Binder design against an M67 family metallopeptidase

The starting design is a 72-residue minibinder that rests mainly through its second helix on an M67 family metallopeptidase from Solirubrobacterales.

Target: MSRQLLDDIVEHARAEAPKECCGLIATRDGEVVSVHRARNAANSALKYVMDPMEQYKLQEAIDDAGLDLGAIYHSHTRSDPVPSQTDINLARLGDSDQPAFPGTLYLIVGVKSDEDDLRLWSIVGNDVQQVGLLVTE

Starting design: MKITLKEAKEIAKEQNANFFQIGNIAHVVKDDEVFVYQLEDVDDDFDFDSLSDDKKEFFAKLAFQFAKGKLQ

Computed backbone of the complex, before any changes:
């Protein structure tokens, strides 16, 4: 992920604090191409929820560009960027062990301090694993 | 199926279900199910009823995840 796209995500997260922010990250062959900000329809510092109409339009735009939904991102304003049980539950389709968005990773943006802390996660059912995040200059 | 906003609210009340409106779309949420209705008396540029079957299913998945997030 380029430094510019990372800075965009952090700017979004800090602008929305203390409320959580969210958005989508489009990739091509695993490389980040674009960042798409969304509104947190929960209006909350404790969770995020993306409006289905907005998410539909954004995912259709990503698909129409020939890109993949590589990651969904959101911020933590008071905690470390580690998936909560709420985050893990939202990554499931309903109450099943199936992912709601197969192949999609989760980027959590920690902005509780002046130093940004971004961590990338694979969440499949109860299997939560941190994934390496490559930042290019 | 298109209905009025008043009809959608009455459906939710009669079923003792949660109600969420976003634009011209009503979400009636009961137990682990989400029912999506396009509102004929609310003007918006999103036309759910015109979507192909696979796109309706995709939107319904997003609506289900939204409802789950709002209620937890």
């Amino acid at each position: 992920m380029s430094r510019q796209l990372l800075d965009d995500i952090v700017e979004h997260a800090r602008a929305e604090a203390p409320k959580e922010c969210c958005g989508l990250i489009a990739t091509r062959d695993g490389e980040v191409v674009s960042v798409h900000r969304a509104r947190n329809a929960a209006n909350s510092a404790l969770k995020y929820v993306m409006d289905p109409m907005e998410q539909y339009k954004l995912q259709e735009a990503i698909d129409d560009a020939g890109l993949d939904l590589g990651a969904i991102y959101h911020s933590h304003t008071r905690s470390d960027p580690v998936p909560s049980q709420t985050d893990i539950n939202l990554a499931r389709l309903g109450d099943s062990d199936q992912p709601a968005f197969p192949g999609t990773l989760y980027l959590i943006v920690g902005v509780k301090s002046d130093e940004d802390d971004l961590r990338l996660w694979s969440i499949v059912g109860n299997d939560v694993q941190q994934v390496g995040l490559l930042v290019t200059e | 199926m298109k209905i009025t906003l008043k009809e959608a609210k009455e459906i939710a009340k009669e079923q003792n279900a949660n109600f969420f409106q976003i634009g011209n779309i009503a979400h009636v949420v009961k137990d682990d199910e989400v029912f999506v209705y396009q509102l004929e008396d609310v003007d918006d540029d999103f036309d759910f009823d015109s979507l192909s079957d696979d796109k309706k299913e995709f939107f319904a998945k997003l609506a289900f995840q939204f409802a789950k997030g709002k209620l937890q």

The helix lies across target P52, M53 and Y56 and reaches the loop around target G94. Every structure and binding effect described here is a computational prediction, not a measurement. Swaps always name binder residues.

1. Q: What do K55W and F66Y do to the starting design? A: Predicted binding is greatly reduced. Binder K55 lies against target Y56 and pairs with E60, while binder F66 covers target V49 and P52. Losing the charge or adding a hydroxyl could hurt, but the variant has no reliable placement to show which.

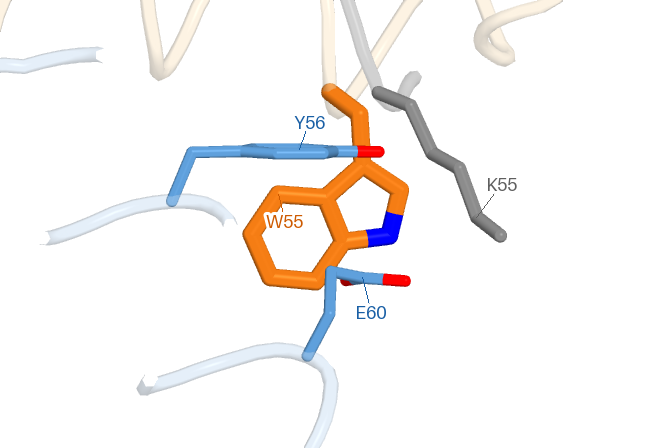
K55W near target Y56 and E60, overlaid on the earlier pose, with the old side chain gray, the new one orange and target residues blue. These views use one predicted model apiece and draw its polar contacts as dashes; the text counts only contacts that most of the models share.

2. Q: How does F58L fare? A: Predicted affinity decreases. The original ring rests on target Y56 and Q59. Leucine offers less surface, but its pose is too uncertain to establish a cause.

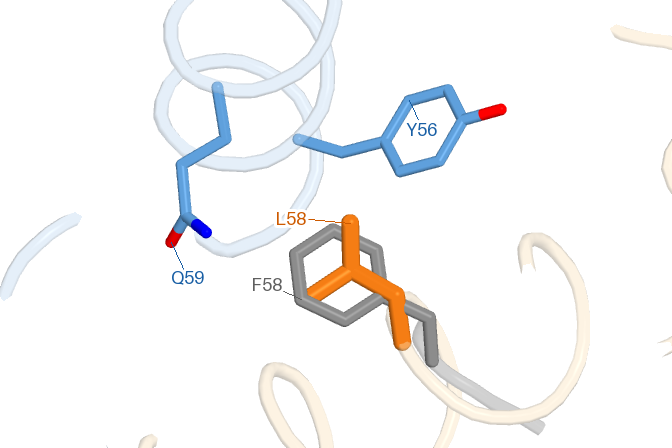
F58L with target Y56 and Q59.

3. Q: What about I22K, K55L and G69N? A: The variant is predicted to bind far more weakly. The swaps put a charge where the binder meets target D51 and P52, remove a salt bridge to target E60, and enlarge a glycine whose backbone bonds to target K47. No dependable pose emerges.

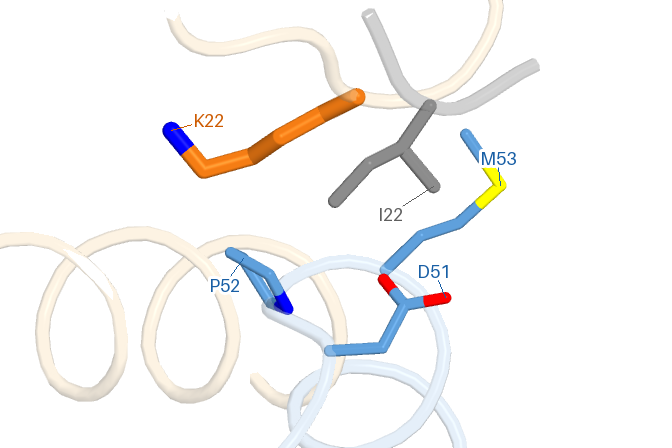
I22K overlaid on the earlier pose, near target D51, P52 and M53.

4. Q: What follows from L62F with A63E? A: Predicted affinity decreases sharply, and the placement is uncertain. Binder L62 nestles among target P52, Q55, Y56 and F101, while binder A63 grazes target P52. A bulkier ring might crowd this patch, and an acid might be poorly solvated beside it.

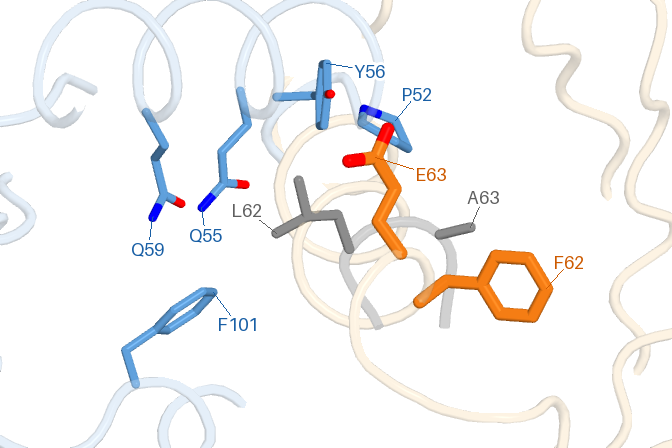
L62F and A63E overlaid on the earlier pose, near target P52, Q55, Y56 and F101.

5. Q: How do F58K and F64L perform? A: Predicted binding is improved, making this the running best. The lysine keeps contact with target Y56 and adds salt bridges to target E60 and D63. The leucine meets target G94 as phenylalanine did. Charge pairing is a plausible reason, though neither swap is isolated.

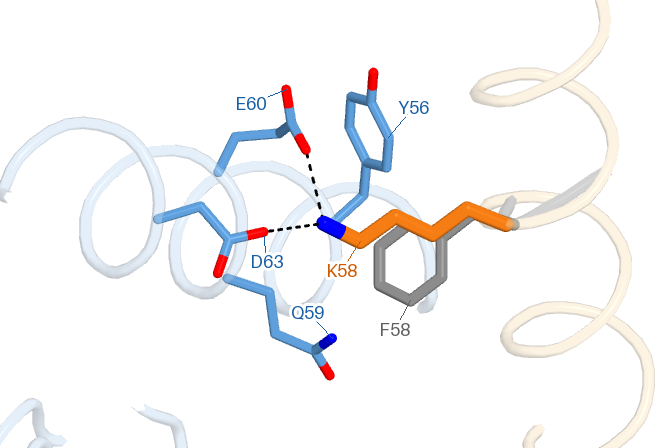
F58K with target Y56, Q59, E60 and D63.

6. Q: What happens with K55A and K70Q? A: This version is predicted to bind much worse, with no trustworthy pose. Alanine cannot pair with target E60 as lysine does. Binder K70 touches target V49 and bonds through its backbone to target K47, so that swap may also contribute.

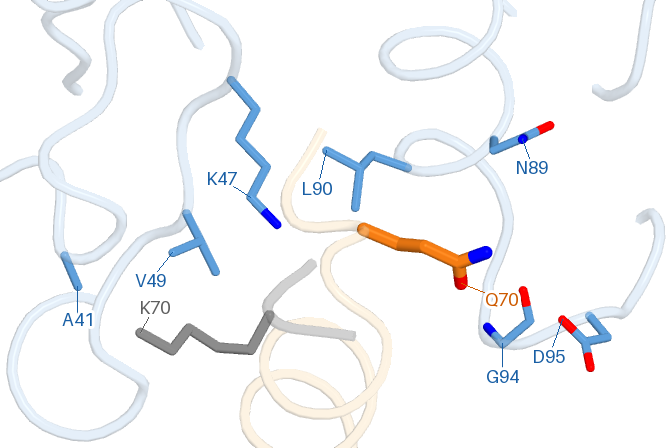
K70Q overlaid on the earlier pose, near target K47 and V49.

7. Q: And K55R, K61Q and K70A? A: Predicted binding is greatly reduced, and the docking is unresolved. The replaced lysines touch target Y56 and E60, L93, and V49, respectively. Arginine preserves the charge at position 55, so lost E60 pairing cannot simply be assumed to explain this step.

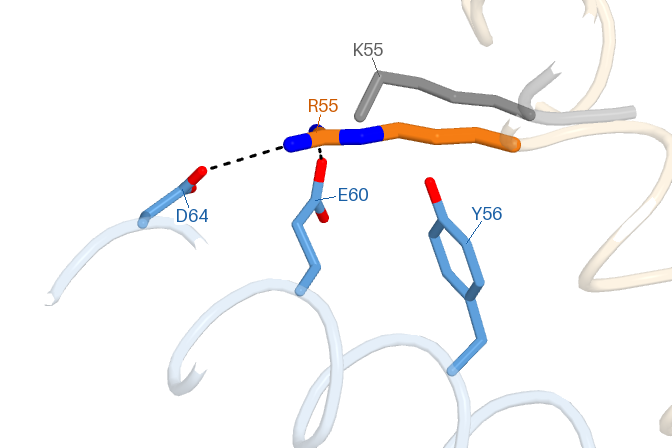
K55R with target Y56, E60 and D64.

8. Q: What does H27N do? A: Predicted affinity increases, and the swap joins the running best. The histidine, on the second strand, only brushes target P52, and asparagine makes no lasting contact. Binder I22 trades target D51 for M53, and binder K55 settles against target E60, suggesting an indirect benefit.

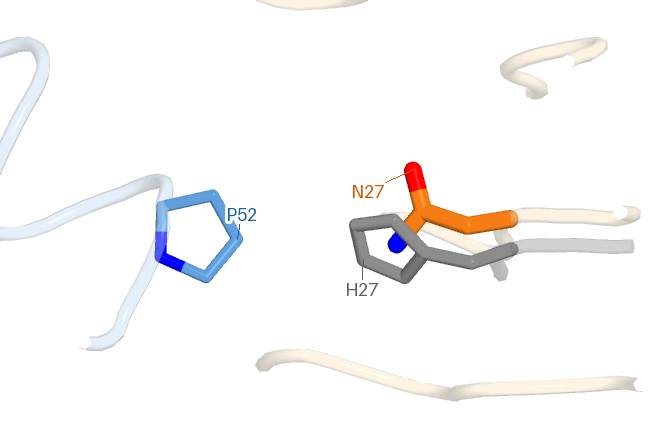
H27N with target P52.

9. Q: How does G23I with K70I turn out? A: It is predicted to bind far worse. Loop position 23 stays clear of the target, while isoleucine 70 keeps the contact with target V49 and adds a backbone bond to K47. Binder I22 loses target P52 and M53, which may matter, although other contacts are gained.

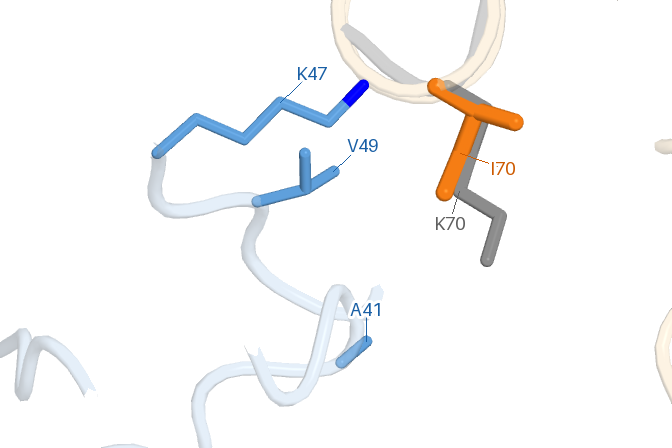
K70I with target A41, K47 and V49.

10. Q: What comes of D32N and L51R? A: Predicted binding is reduced. Asparagine removes a like-charge clash with target D95 and hydrogen-bonds to it. Arginine trades leucine's contact with target Y56 for a salt bridge to E60. Binder K58 also leaves target Y56 and Q59, so lost packing may outweigh the polar gains.

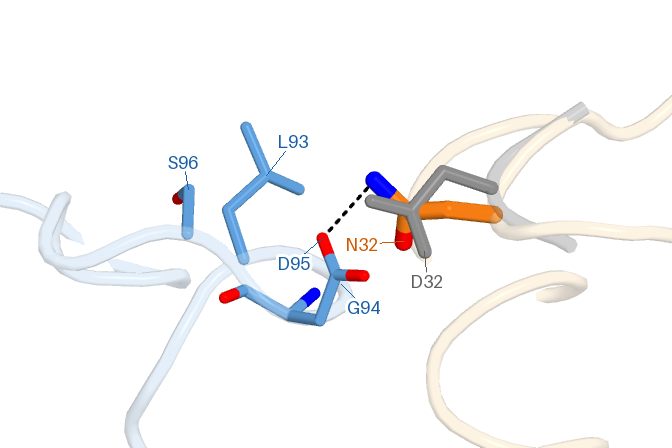
D32N with target L93, G94, D95 and S96.

11. Q: Where does K58L lead? A: Predicted binding is essentially unchanged, and the running best keeps lysine. Leucine touches target Y56 and Q59 but gives up both salt bridges, while binder K61 regains target A100 and F101. The bridges look dispensable here, and the contrast with step 2 suggests that leucine's effect depends on the surrounding sequence.

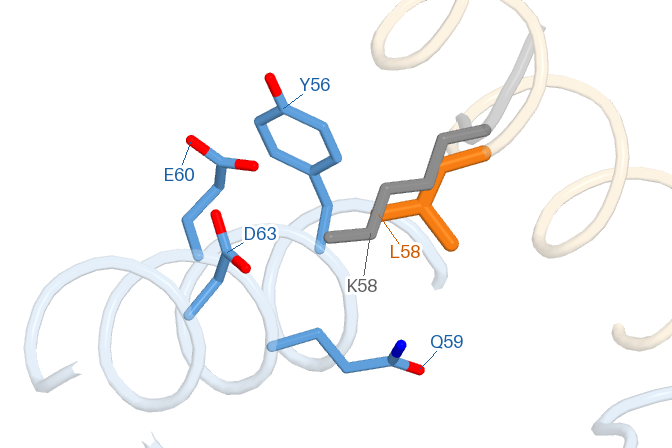
K58L with target Y56, Q59, E60 and D63.

12. Q: What is the effect of L62F and F66A? A: Predicted affinity decreases steeply, and no reliable pose remains. Alanine removes the ring covering target V49, D51 and P52, while phenylalanine enlarges the side chain between target Y56 and F101. Both L62F variants fare badly, though neither tests it alone.

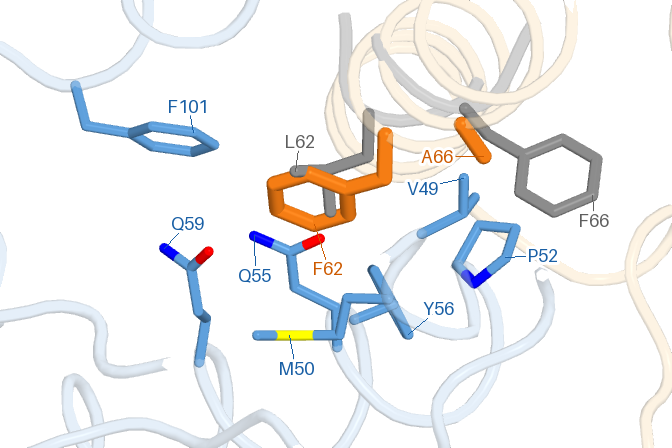
L62F and F66A with target V49, P52, Y56 and F101.

13. Q: How about I22P, F59M and Q65H? A: The design is predicted to bind much more weakly, and its placement is doubtful. Proline could distort the first strand, and methionine removes a ring from target P52, M53 and Y56. Histidine may not reproduce glutamine's hydrogen bonds to the backbone of target L90, R92 and G94.

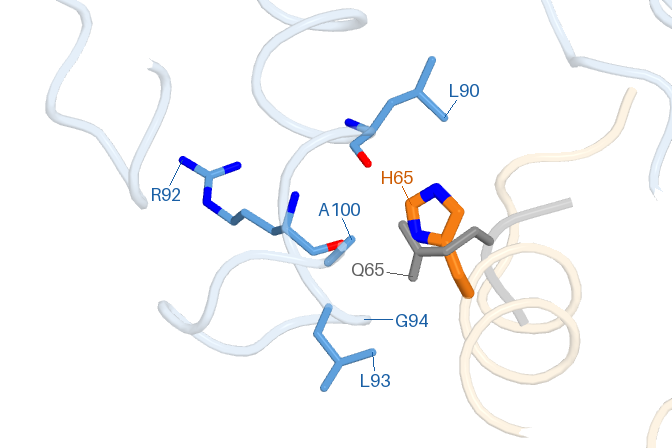
Q65H with target L90, R92, G94 and A100.

14. Q: What do Q15E, I22Q and K70I bring? A: The variant is predicted to bind more tightly and becomes the running best. Position 15 lies away from the interface, and glutamine 22 retains target P52 and M53. Isoleucine 70 suits nonpolar target V49 and adds the backbone bond to K47, but it does so in step 9 too, so these contacts alone cannot explain the gain.

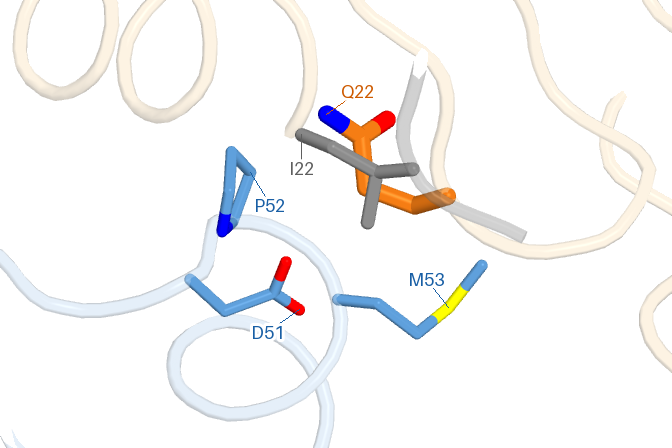
I22Q with target D51, P52 and M53.

15. Q: What results from F46W, F59M and Q65K? A: Predicted binding is greatly reduced, leaving the pose uncertain. Both original phenylalanines cover target M53 and Y56, and tryptophan or methionine may fit less well. Lysine also lacks the amide with which binder Q65 engages the target backbone.

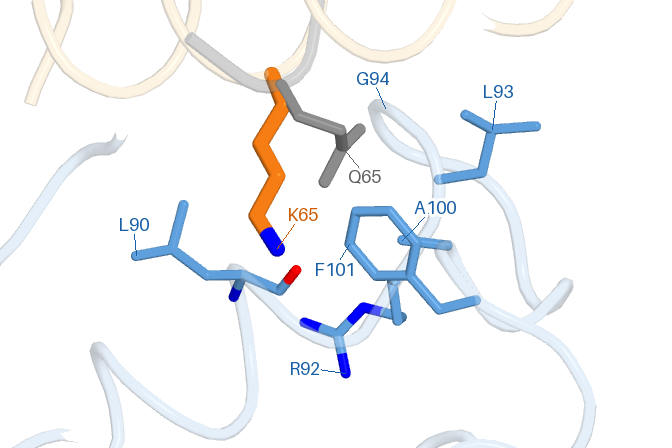
Q65K overlaid on the earlier pose, near target L90, R92 and G94.

16. Q: What happens with E14K and G23I? A: Predicted affinity increases, and both swaps are kept. Position 14 makes no steady contact. Unlike glycine, isoleucine 23 reaches target M53, as binder I25 now does, and binder L51 regains target Y56. Fuller nonpolar cover may help. In step 9 the same isoleucine makes no such contact, so its value appears to depend on context.

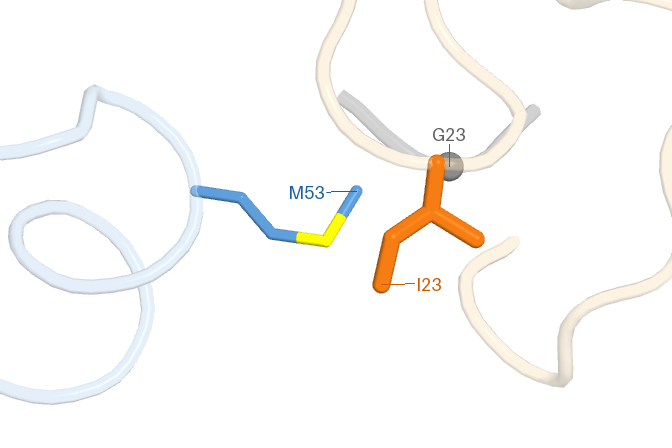
G23I with target M53.

The best design overall carries E14K, Q15E, I22Q, G23I, H27N, F58K, F64L and K70I. It is predicted to bind far better than the start, with a confidently modelled interface.

Final design: MKITLKEAKEIAKKENANFFQQINIANVVKDDEVFVYQLEDVDDDFDFDSLSDDKKEKFAKLALQFAKGILQ

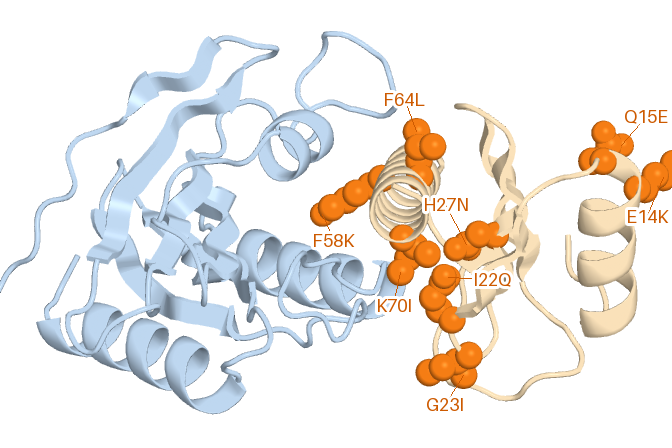
The final complex, with the target pale blue, the binder pale orange and side chains that differ from the start as orange spheres.

What the predictions favor is close nonpolar cover of target V49, P52, M53 and Y56. The binder supplies it with phenylalanines at 46, 59 and 66, leucines at 51 and 62, and isoleucines at 23, 25 and 70. Around this core, binder Q65 and K68 hydrogen-bond to the target backbone between N89 and G94, and the backbone at binder positions 69 and 70 holds target K47. Binder K55 pairs with target E60, while position 58 takes lysine or leucine in the later background.

The predictions disfavor enlarging binder L62, replacing binder K55, F59, Q65 or F66, and trading contact with target Y56 for extra charge pairs. These cautions come from combined swaps, mostly with uncertain poses, so none is established for a single position.